Researcher: An arginine on one helix stands out at this site on the YlxR domain-containing protein from Lachnospiraceae, and the binder is a nanobody.

The target sequence is: MAKKIPMRQCIGCGEMKSKKEMIRVLRTDEQGIILDATGRKNGRGAYICPDPECMRKARKSRGLDRAFKMPVPDEIYDSLTKEIEVFE

The starting nanobody is: DVQLVESGGGLVQPGGSLRLSCAYSGSIDSINALDWYRQAPGKERELVAGIFTDIETGADSTNYADSVKGRFTISRDSAKNTVYLQMNSLKPEDTAVYYCNARVAEEDYINSYWGQGTQVTVSS

Structure prediction before any mutation:
């Protein structure tokens, strides 16, 4: 029998999707804000669709800033967007 | 869990003002940010304004949609557990249901909680 898969809200587009369909975004002490495609890294994560447009929406709405209680520079949003583009 | 209740909506003429309130309760120490969103009929829900307290500096940081900059102001009163949206110079295009939203730090992820919304109608 199939089990219910946990659902998370994308910080970009706002849609609820299974966390398996999304990428974790972590704030870490050592590496700053990073993507965690494996789900294995320690930390509290936000989630985003593996679609660069969702990160562009998050930049416009400041979704990471609010998720992590810190100003997130546009350079970080742009860097994460480029990482997502490579994941395709 | 966090509960959010919006109030202050209504009918107002163009050029008028309204102040929306959102009372929040529950696990409030875990709230990372408080936002106002709006949704007009047939449109996607969009961010209007957000506020969070920067964890390093202790200062509040706000952001606004371009369409409301200079007309709307988000603020909060932590003693009353309430976030406000002051809306001035209202236009018919501001007609929408306005929702309060909280980003909440939970054990292993940042969750999002929504209020039920309050209607704002800007019409002659």
């Amino acid at each position: 029998m199939a089990k219910k898969i946990p659902m998370r809200q994308c910080i970009g587009c706002g849609e609820m999707k299974s966390k398996k369909e999304m990428i974790r975004v972590l704030r870490t002490d050592e590496q700053g804000i990073i993507l965690d495609a494996t789900g294995r890294k320690n930390g509290r994560g936000a989630y985003i669709c593996p679609d660069p447009e969702c990160m562009r929406k998050a930049r416009k709405s400041r979704g990471l800033d609010r998720a992590f209680k810190m100003p997130v520079p546009d350079e970080i949003y742009d860097s994460l967007t480029k990482e997502i583009e490579v994941f395709e | 869990d966090v509960q959010l209740v919006e109030s202050g909506g209504g009918l107002v003429q163009p050029g008028g003002s309204l102040r929306l309130s959102c009372a929040y309760s529950g696990s409030i120490d875990s709230i990372n940010a408080l936002d106002w969103y709006r949704q007009a009929p047939g449109k996607e829900r969009e961010l209007v304004a957000g506020i969070f307290t920067d964890i390093e500096t202790g200062a509040d940081s706000t952001n606004y949609a371009d369409s409301v900059k200079g007309r709307f102001t988000i603020s909060r009163d932590s003693a009353k557990n309430t976030v406000y949206l002051q809306m001035n110079s209202l236009k018919p295009e501001d007609t929408a249901v306005y929702y309060c939203n909280a980003r909440v730090a939970e054990e292993d992820y940042i969750n999002s909680y929504w209020g039920q919304g309050t209607q704002v109608t800007v019409s002659s």

How should I read the results?

Modeller: The structures are computed, so every effect on binding is a prediction rather than a measurement. Numbering runs sequentially along each chain, with no antibody scheme. That arginine is the target's Arg66. Every edit is in the binder, and each variant is compared with the parent sequence, the best design so far.

Researcher: What does Ile110Leu in CDR3 do?

Modeller: This variant is expected to be a much weaker binder. Ile110 rests against the target's Arg44 and Ala67 and makes a backbone hydrogen bond with its Gly45. Leucine yields no reliable pose, suggesting that isoleucine's branching matters as well as its hydrophobicity.

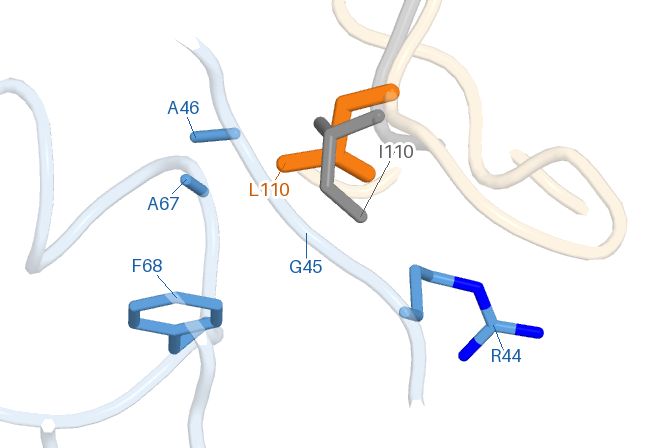
Ile110Leu near Arg44, Gly45 and Ala67, with the old side chain gray, the new one orange and target residues blue. Each close-up shows one of several predicted models, with close polar atoms joined by dashes; the text follows the consensus of the predictions, so the two can differ.

Researcher: And Asn32Arg in CDR1 with Tyr109Trp in CDR3?

Modeller: Expect a far weaker binder. Asn32 hydrogen-bonds to the target's Ala67 backbone and touches its Lys69, while Tyr109 lies against its Arg8. The variant cannot be placed confidently. Both replacements are larger, but neither can be blamed individually.

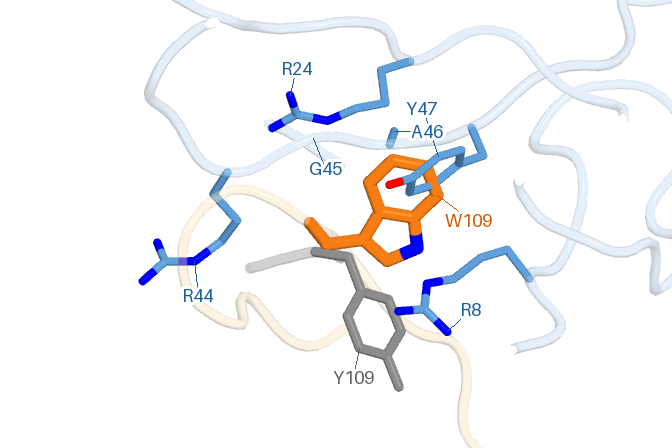
Tyr109Trp laid onto the parent's pose, near the target's Arg8, Arg44 and Tyr47.

Researcher: What about Asp35Gly in CDR1?

Modeller: It too is expected to bind much more weakly. Asp35 sits against the target's Arg66 and forms a salt bridge with it. Glycine offers neither charge nor side chain, which probably explains why no dependable pose emerges.

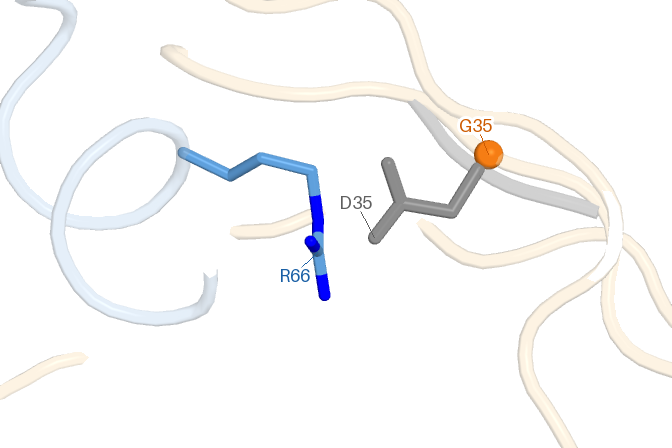
Asp35Gly laid onto the parent's pose, beside the target's Arg66.

Researcher: How does Asp54Glu in CDR2 fare?

Modeller: Predicted binding is essentially unchanged. Asp54 only grazes the target's Lys69 and Pro71. The longer glutamate settles against that proline without evident benefit, so the starting design remains the parent sequence.

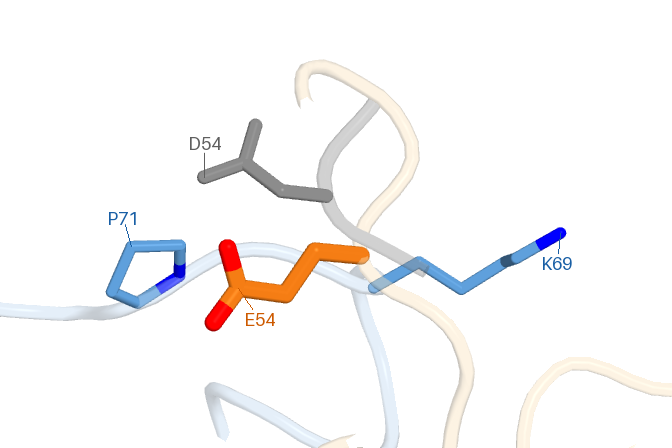
Asp54Glu beside the target's Lys69 and Pro71.

Researcher: And Phe52Ile, in the same loop?

Modeller: A much weaker binder is expected. Phe52 spreads across the target's Asp65, Arg66, Lys69, Met70 and Pro71. With isoleucine the placement is uncertain, perhaps because a compact, branched group cannot cover that surface as a flat ring does.

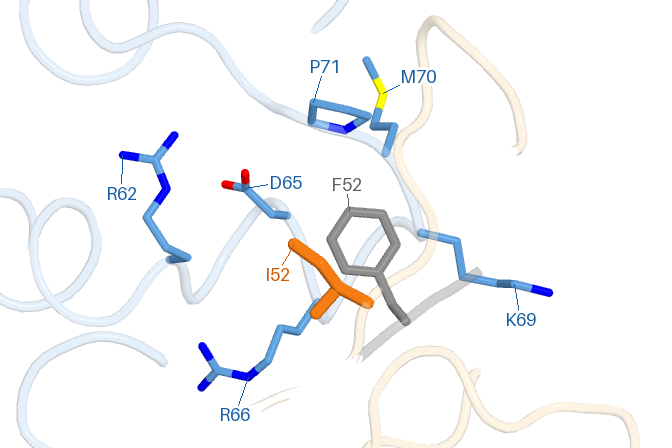
Phe52Ile laid onto the parent's pose, near the target's Asp65, Arg66 and Lys69.

Researcher: What happens with Gly50Phe, also in CDR2?

Modeller: That variant is expected to be a weaker binder. Gly50 just brushes the target's Arg66, and phenylalanine gives no trustworthy pose. There may be little room for a side chain here.

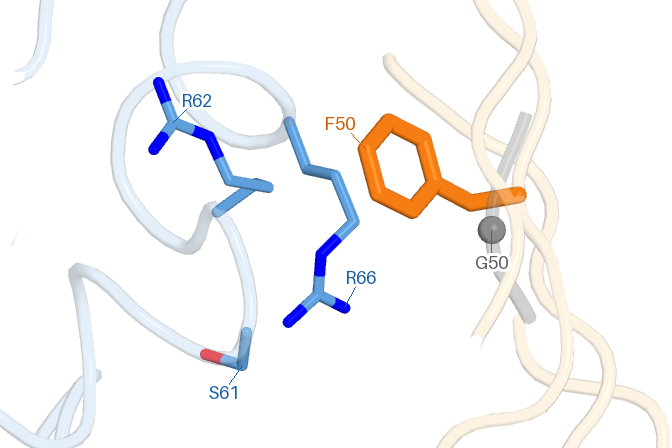
Gly50Phe near the target's Ser61, Arg62 and Arg66.

Researcher: What about Phe52Met?

Modeller: Weaker binding is expected here too, though the drop is smaller than with isoleucine. The ring that covers the target around Arg66 and Lys69 is gone, and the pose is unresolved. A flexible hydrophobic chain appears to be an incomplete substitute.

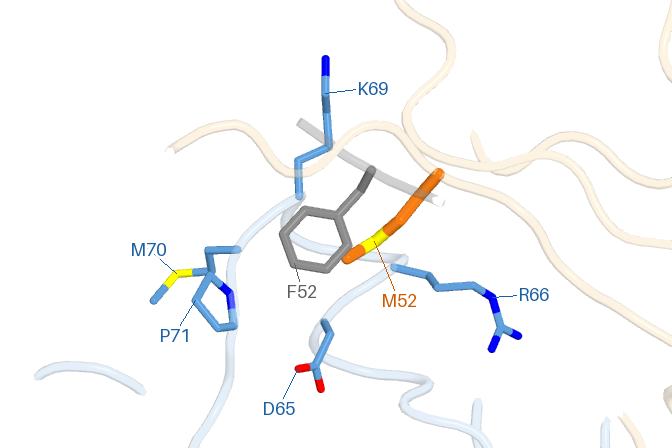
Phe52Met near the target's Arg66, Lys69 and Met70.

Researcher: Suppose Asn32Ser and Asp54Ser come together.

Modeller: The pair is expected to make a far weaker binder, with no convincing pose. Asn32 has a hydrogen bond to the target's Ala67 backbone to lose, whereas Asp54 hardly engages. That points toward position 32, but this variant cannot separate them.

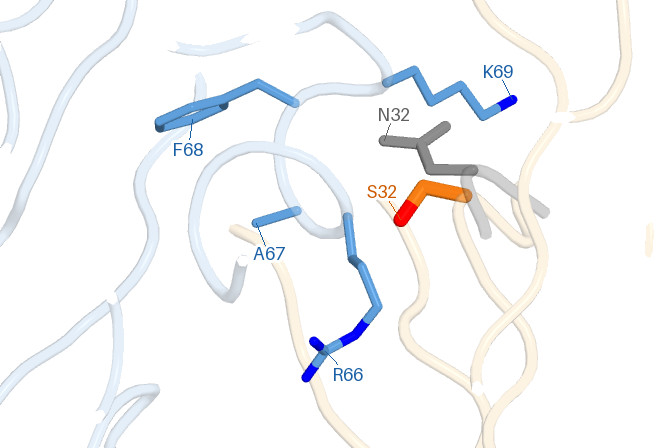
Asn32Ser near the target's Ala67 and Lys69.

Researcher: And Asp35Trp?

Modeller: Again, expect a much weaker binder. Tryptophan can stack on arginine in principle, but it gives up the salt bridge to the target's Arg66, and no reliable arrangement results.

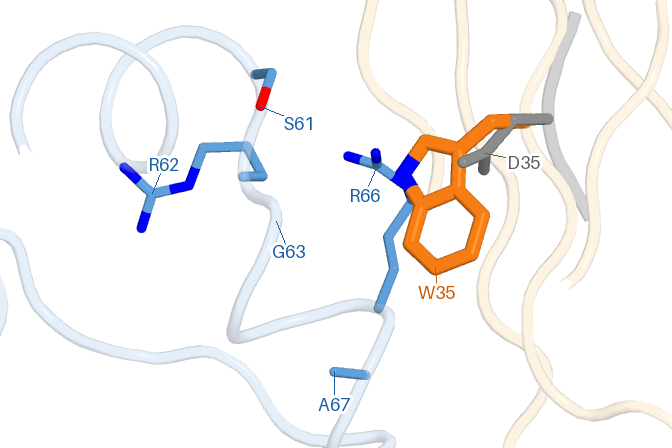
Asp35Trp laid onto the parent's pose, near the target's Arg62 and Arg66.

Researcher: What does Ser112Gly in CDR3 do?

Modeller: It is expected to be a much stronger binder, and it becomes the parent sequence. Ser112 hydrogen-bonds to the target's Gln9, while glycine only skims Gln9 and Met16. The gains lie elsewhere: the binder's Asn111 now hydrogen-bonds to the target's Met7 backbone and lies against its Arg8, and the binder's Arg103 meets the target's Ile11. Glycine's small size and backbone freedom may let the loop settle along this target strand.

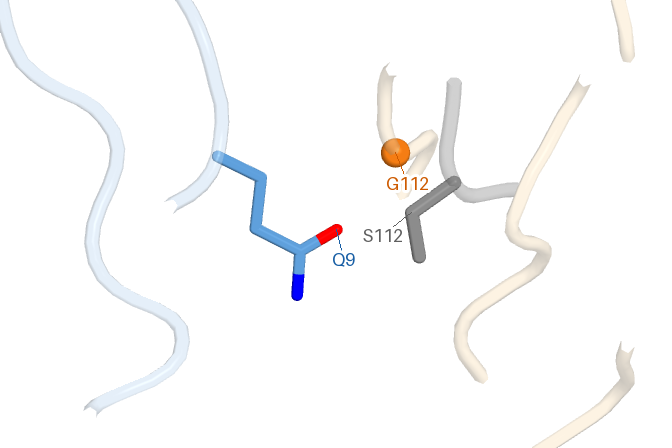
Ser112Gly beside the target's Gln9.

Researcher: From that parent, what about Asp35Tyr?

Modeller: A far weaker binder is expected. The nanobody adopts a different pose, with Tyr35 against the target's Arg62 and hydrogen-bonded to its Asp65. These contacts apparently cannot make up for the lost salt bridge to Arg66.

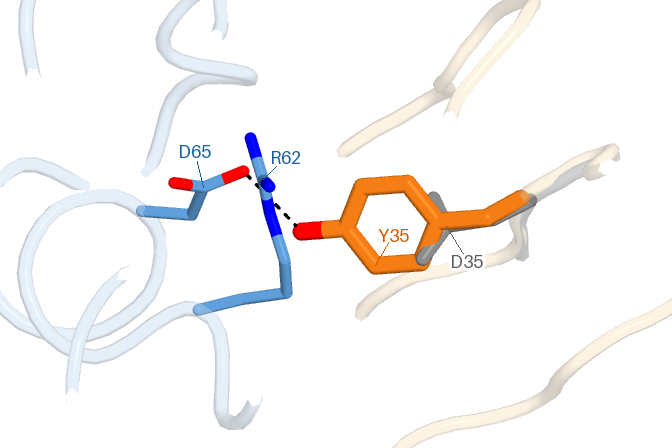
Asp35Tyr near the target's Arg62 and Asp65, with the old binder laid onto the new pose.

Researcher: And Ala33Ile in CDR1 with Arg103Glu in CDR3?

Modeller: This combination is expected to bind far more weakly. Ala33 touches the target's Arg66, while Arg103 meets the target's Ile11 and holds a like charge near Arg66. Glutamate would remove that repulsion, yet the pose is uncertain. Isoleucine may crowd the arginine, or glutamate may be unsuitable.

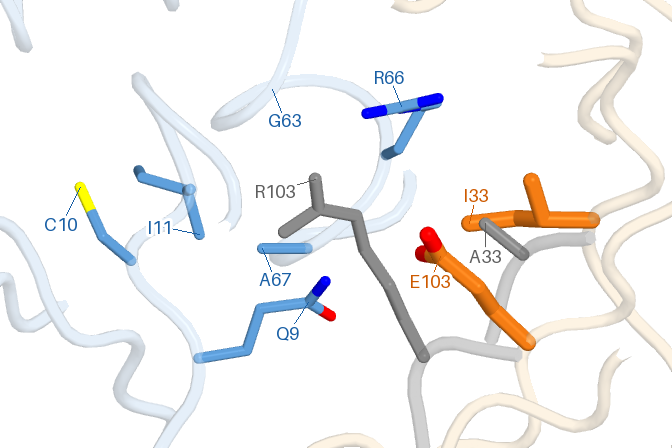
Arg103Glu and Ala33Ile near the target's Ile11, Arg66 and Ala67.

Researcher: How about Asn32Lys with Asp108Ala in CDR3?

Modeller: Expect a much weaker binder, without a settled pose. Asp108 only skirts the target's Gly43, Arg44 and Gly45. Lys32 could forfeit the hydrogen bond to the target's Ala67 and repel its Lys69, though either edit might be responsible.

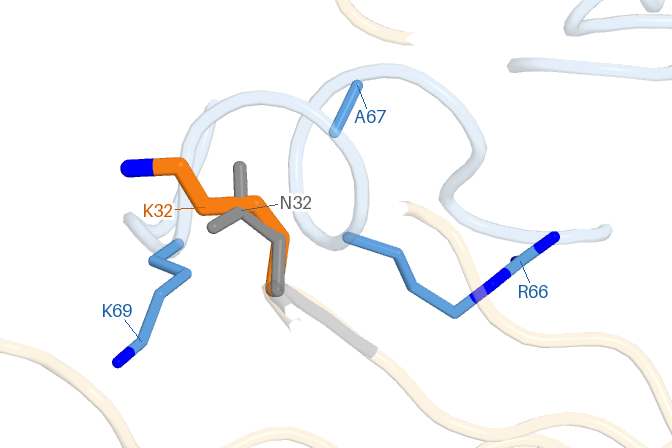
Asn32Lys near the target's Arg66, Ala67 and Lys69.

Researcher: What about Glu106Gly in CDR3?

Modeller: That is also expected to be a much weaker binder, and its placement is unreliable. Glu106 bonds to the target's Arg44 through its backbone, which glycine retains, so the contacts do not explain the loss. Added flexibility or the missing negative charge might.

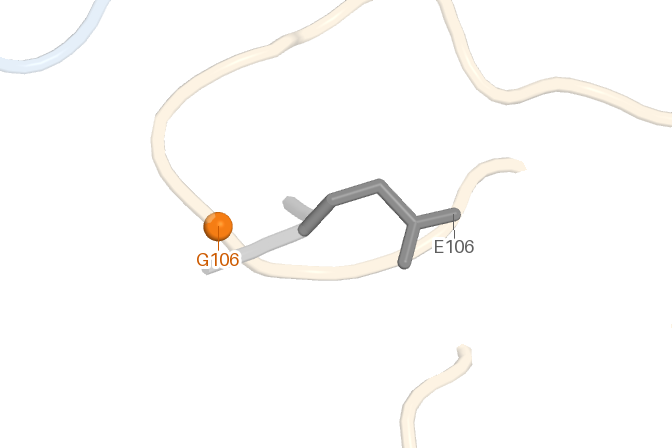
Glu106Gly, with no target residue close enough to be drawn.

Researcher: And Ala33Ser together with Asp54Ser?

Modeller: This variant is expected to be a stronger binder, and both edits enter the parent sequence. Ser33 touches the target's Arg66 as alanine does, and Ser54 still only grazes its Lys69 and Pro71. The contacts reveal no cause, and neither edit can take sole credit. Since Ser54 is tolerated here, Asn32Ser looks the likelier problem in the earlier pair.

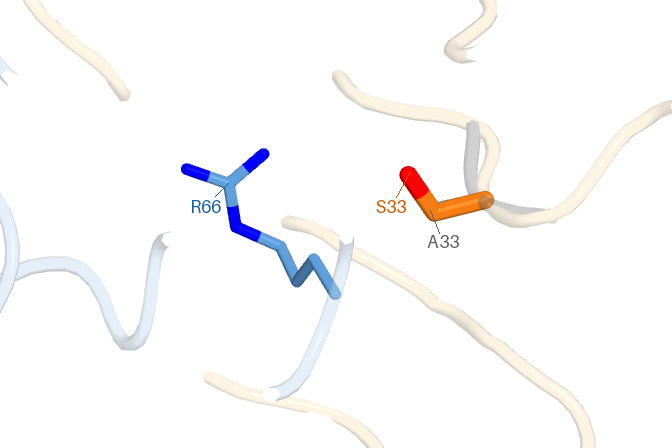
Ala33Ser beside the target's Arg66.

Researcher: What does Asp35Asn do?

Modeller: A much weaker binder is expected. Asparagine keeps nearly the same shape but cannot form the salt bridge to the target's Arg66, and no confident placement survives. This is the clearest sign that the charge itself matters.

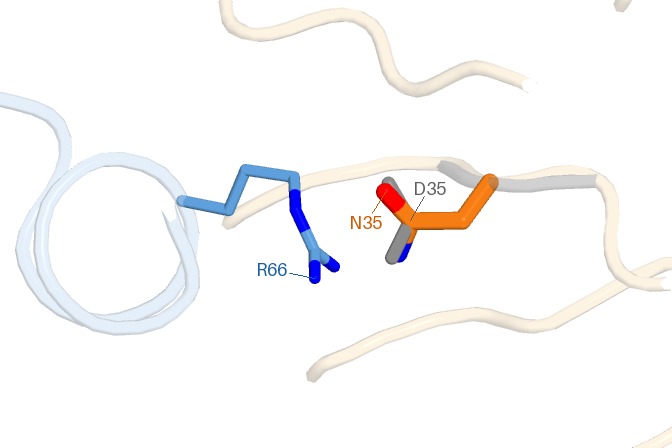
Asp35Asn laid onto the parent's pose, beside the target's Arg66.

Researcher: And Arg103Leu?

Modeller: It is expected to be a stronger binder and takes over as the parent sequence. In the preceding parent, Arg103 lies against the target's Gln9 and Ile11 and hydrogen-bonds to its Cys10 backbone, but sits near the positive Arg66. Leucine instead nestles against the target's Arg66 and Ala67. The binder's framework Trp114 also gains a hydrogen bond to the target's Gln9 and contact with its Gly14. Replacing repulsion with hydrophobic packing plausibly outweighs the lost bond.

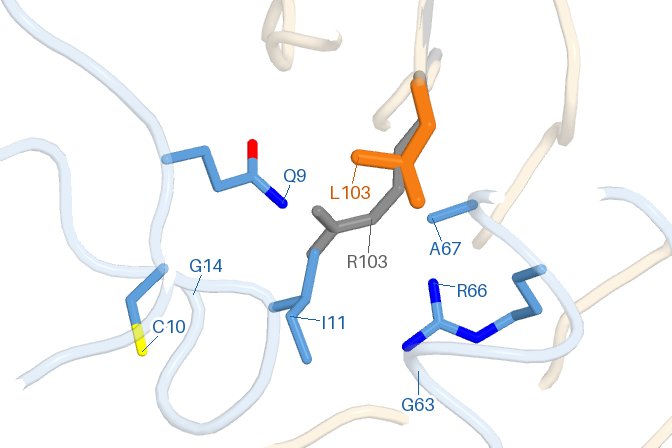
Arg103Leu near the target's Gln9, Ile11, Arg66 and Ala67.

Researcher: How does Gly50Ile fare?

Modeller: Expect a far weaker binder. Isoleucine reaches the target's Arg62 and Arg66, but the binder's Leu47 loses contact with Arg66, and its Asn63 loses a hydrogen bond to the target's Ser61 backbone. As with phenylalanine, added bulk seems to obstruct the fit.

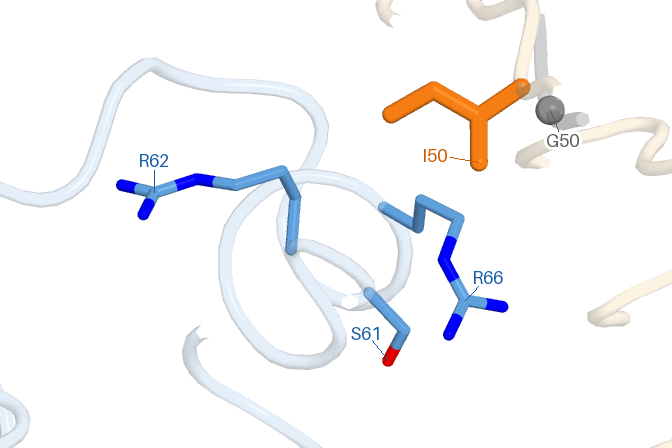
Gly50Ile near the target's Ser61, Arg62 and Arg66.

Researcher: What about Phe52Ser?

Modeller: The variant is expected to be a weaker binder. Phe52 covers the target's Asp65, Arg66, Lys69 and Met70, whereas serine scarcely reaches Arg66. The binder's Glu56 also loses contact with the target's Pro71. All the replacements here suggest that the ring's broad face is valuable.

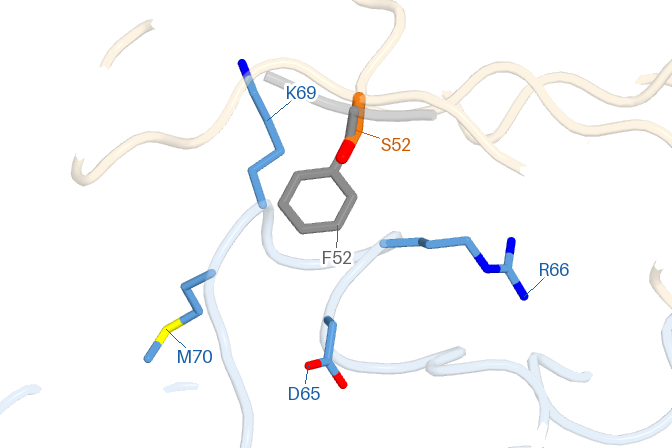
Phe52Ser near the target's Asp65, Arg66, Lys69 and Met70.

Researcher: Which design comes out best overall?

Modeller: The one carrying Ala33Ser, Asp54Ser, Arg103Leu and Ser112Gly. It has a confidently modelled interface and is expected to be a much stronger binder than the start.

Its sequence is: DVQLVESGGGLVQPGGSLRLSCAYSGSIDSINSLDWYRQAPGKERELVAGIFTSIETGADSTNYADSVKGRFTISRDSAKNTVYLQMNSLKPEDTAVYYCNALVAEEDYINGYWGQGTQVTVSS

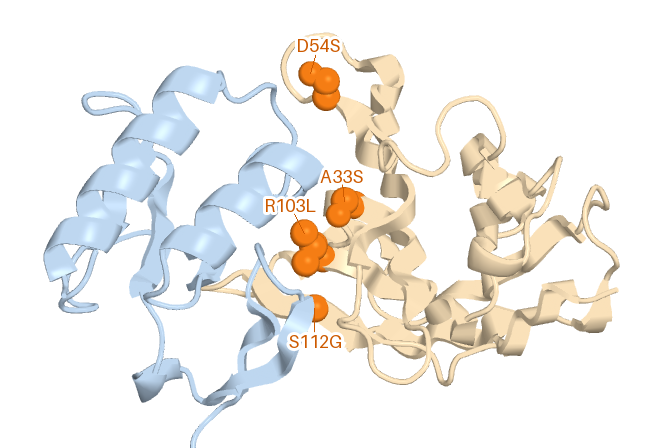
The final complex, with the target pale blue, the binder pale orange and side chains that differ from the start as orange spheres.

Researcher: So what does this target want from a binder?

Modeller: The predictions favor surrounding the target's Arg66 with a negative charge at binder position 35, an aromatic ring at 52, hydrophobic leucine at 103 and a small residue at 33, with glycine leaving room at 50. Asn32 seems worth keeping for its bond to the target's Ala67 backbone, although it is only ever edited in pairs. Position 54 looks tolerant.

In CDR3 they favor Glu106 and the branched Ile110 by the target's Arg44, and glycine at 112, with the binder's Asn111 and Trp114 engaging the target's strand around Gln9. They argue against neutralizing position 35, adding bulk at 50, removing the ring at 52, putting glycine at 106 or leaving a positive charge at 103 beside the target's Arg66.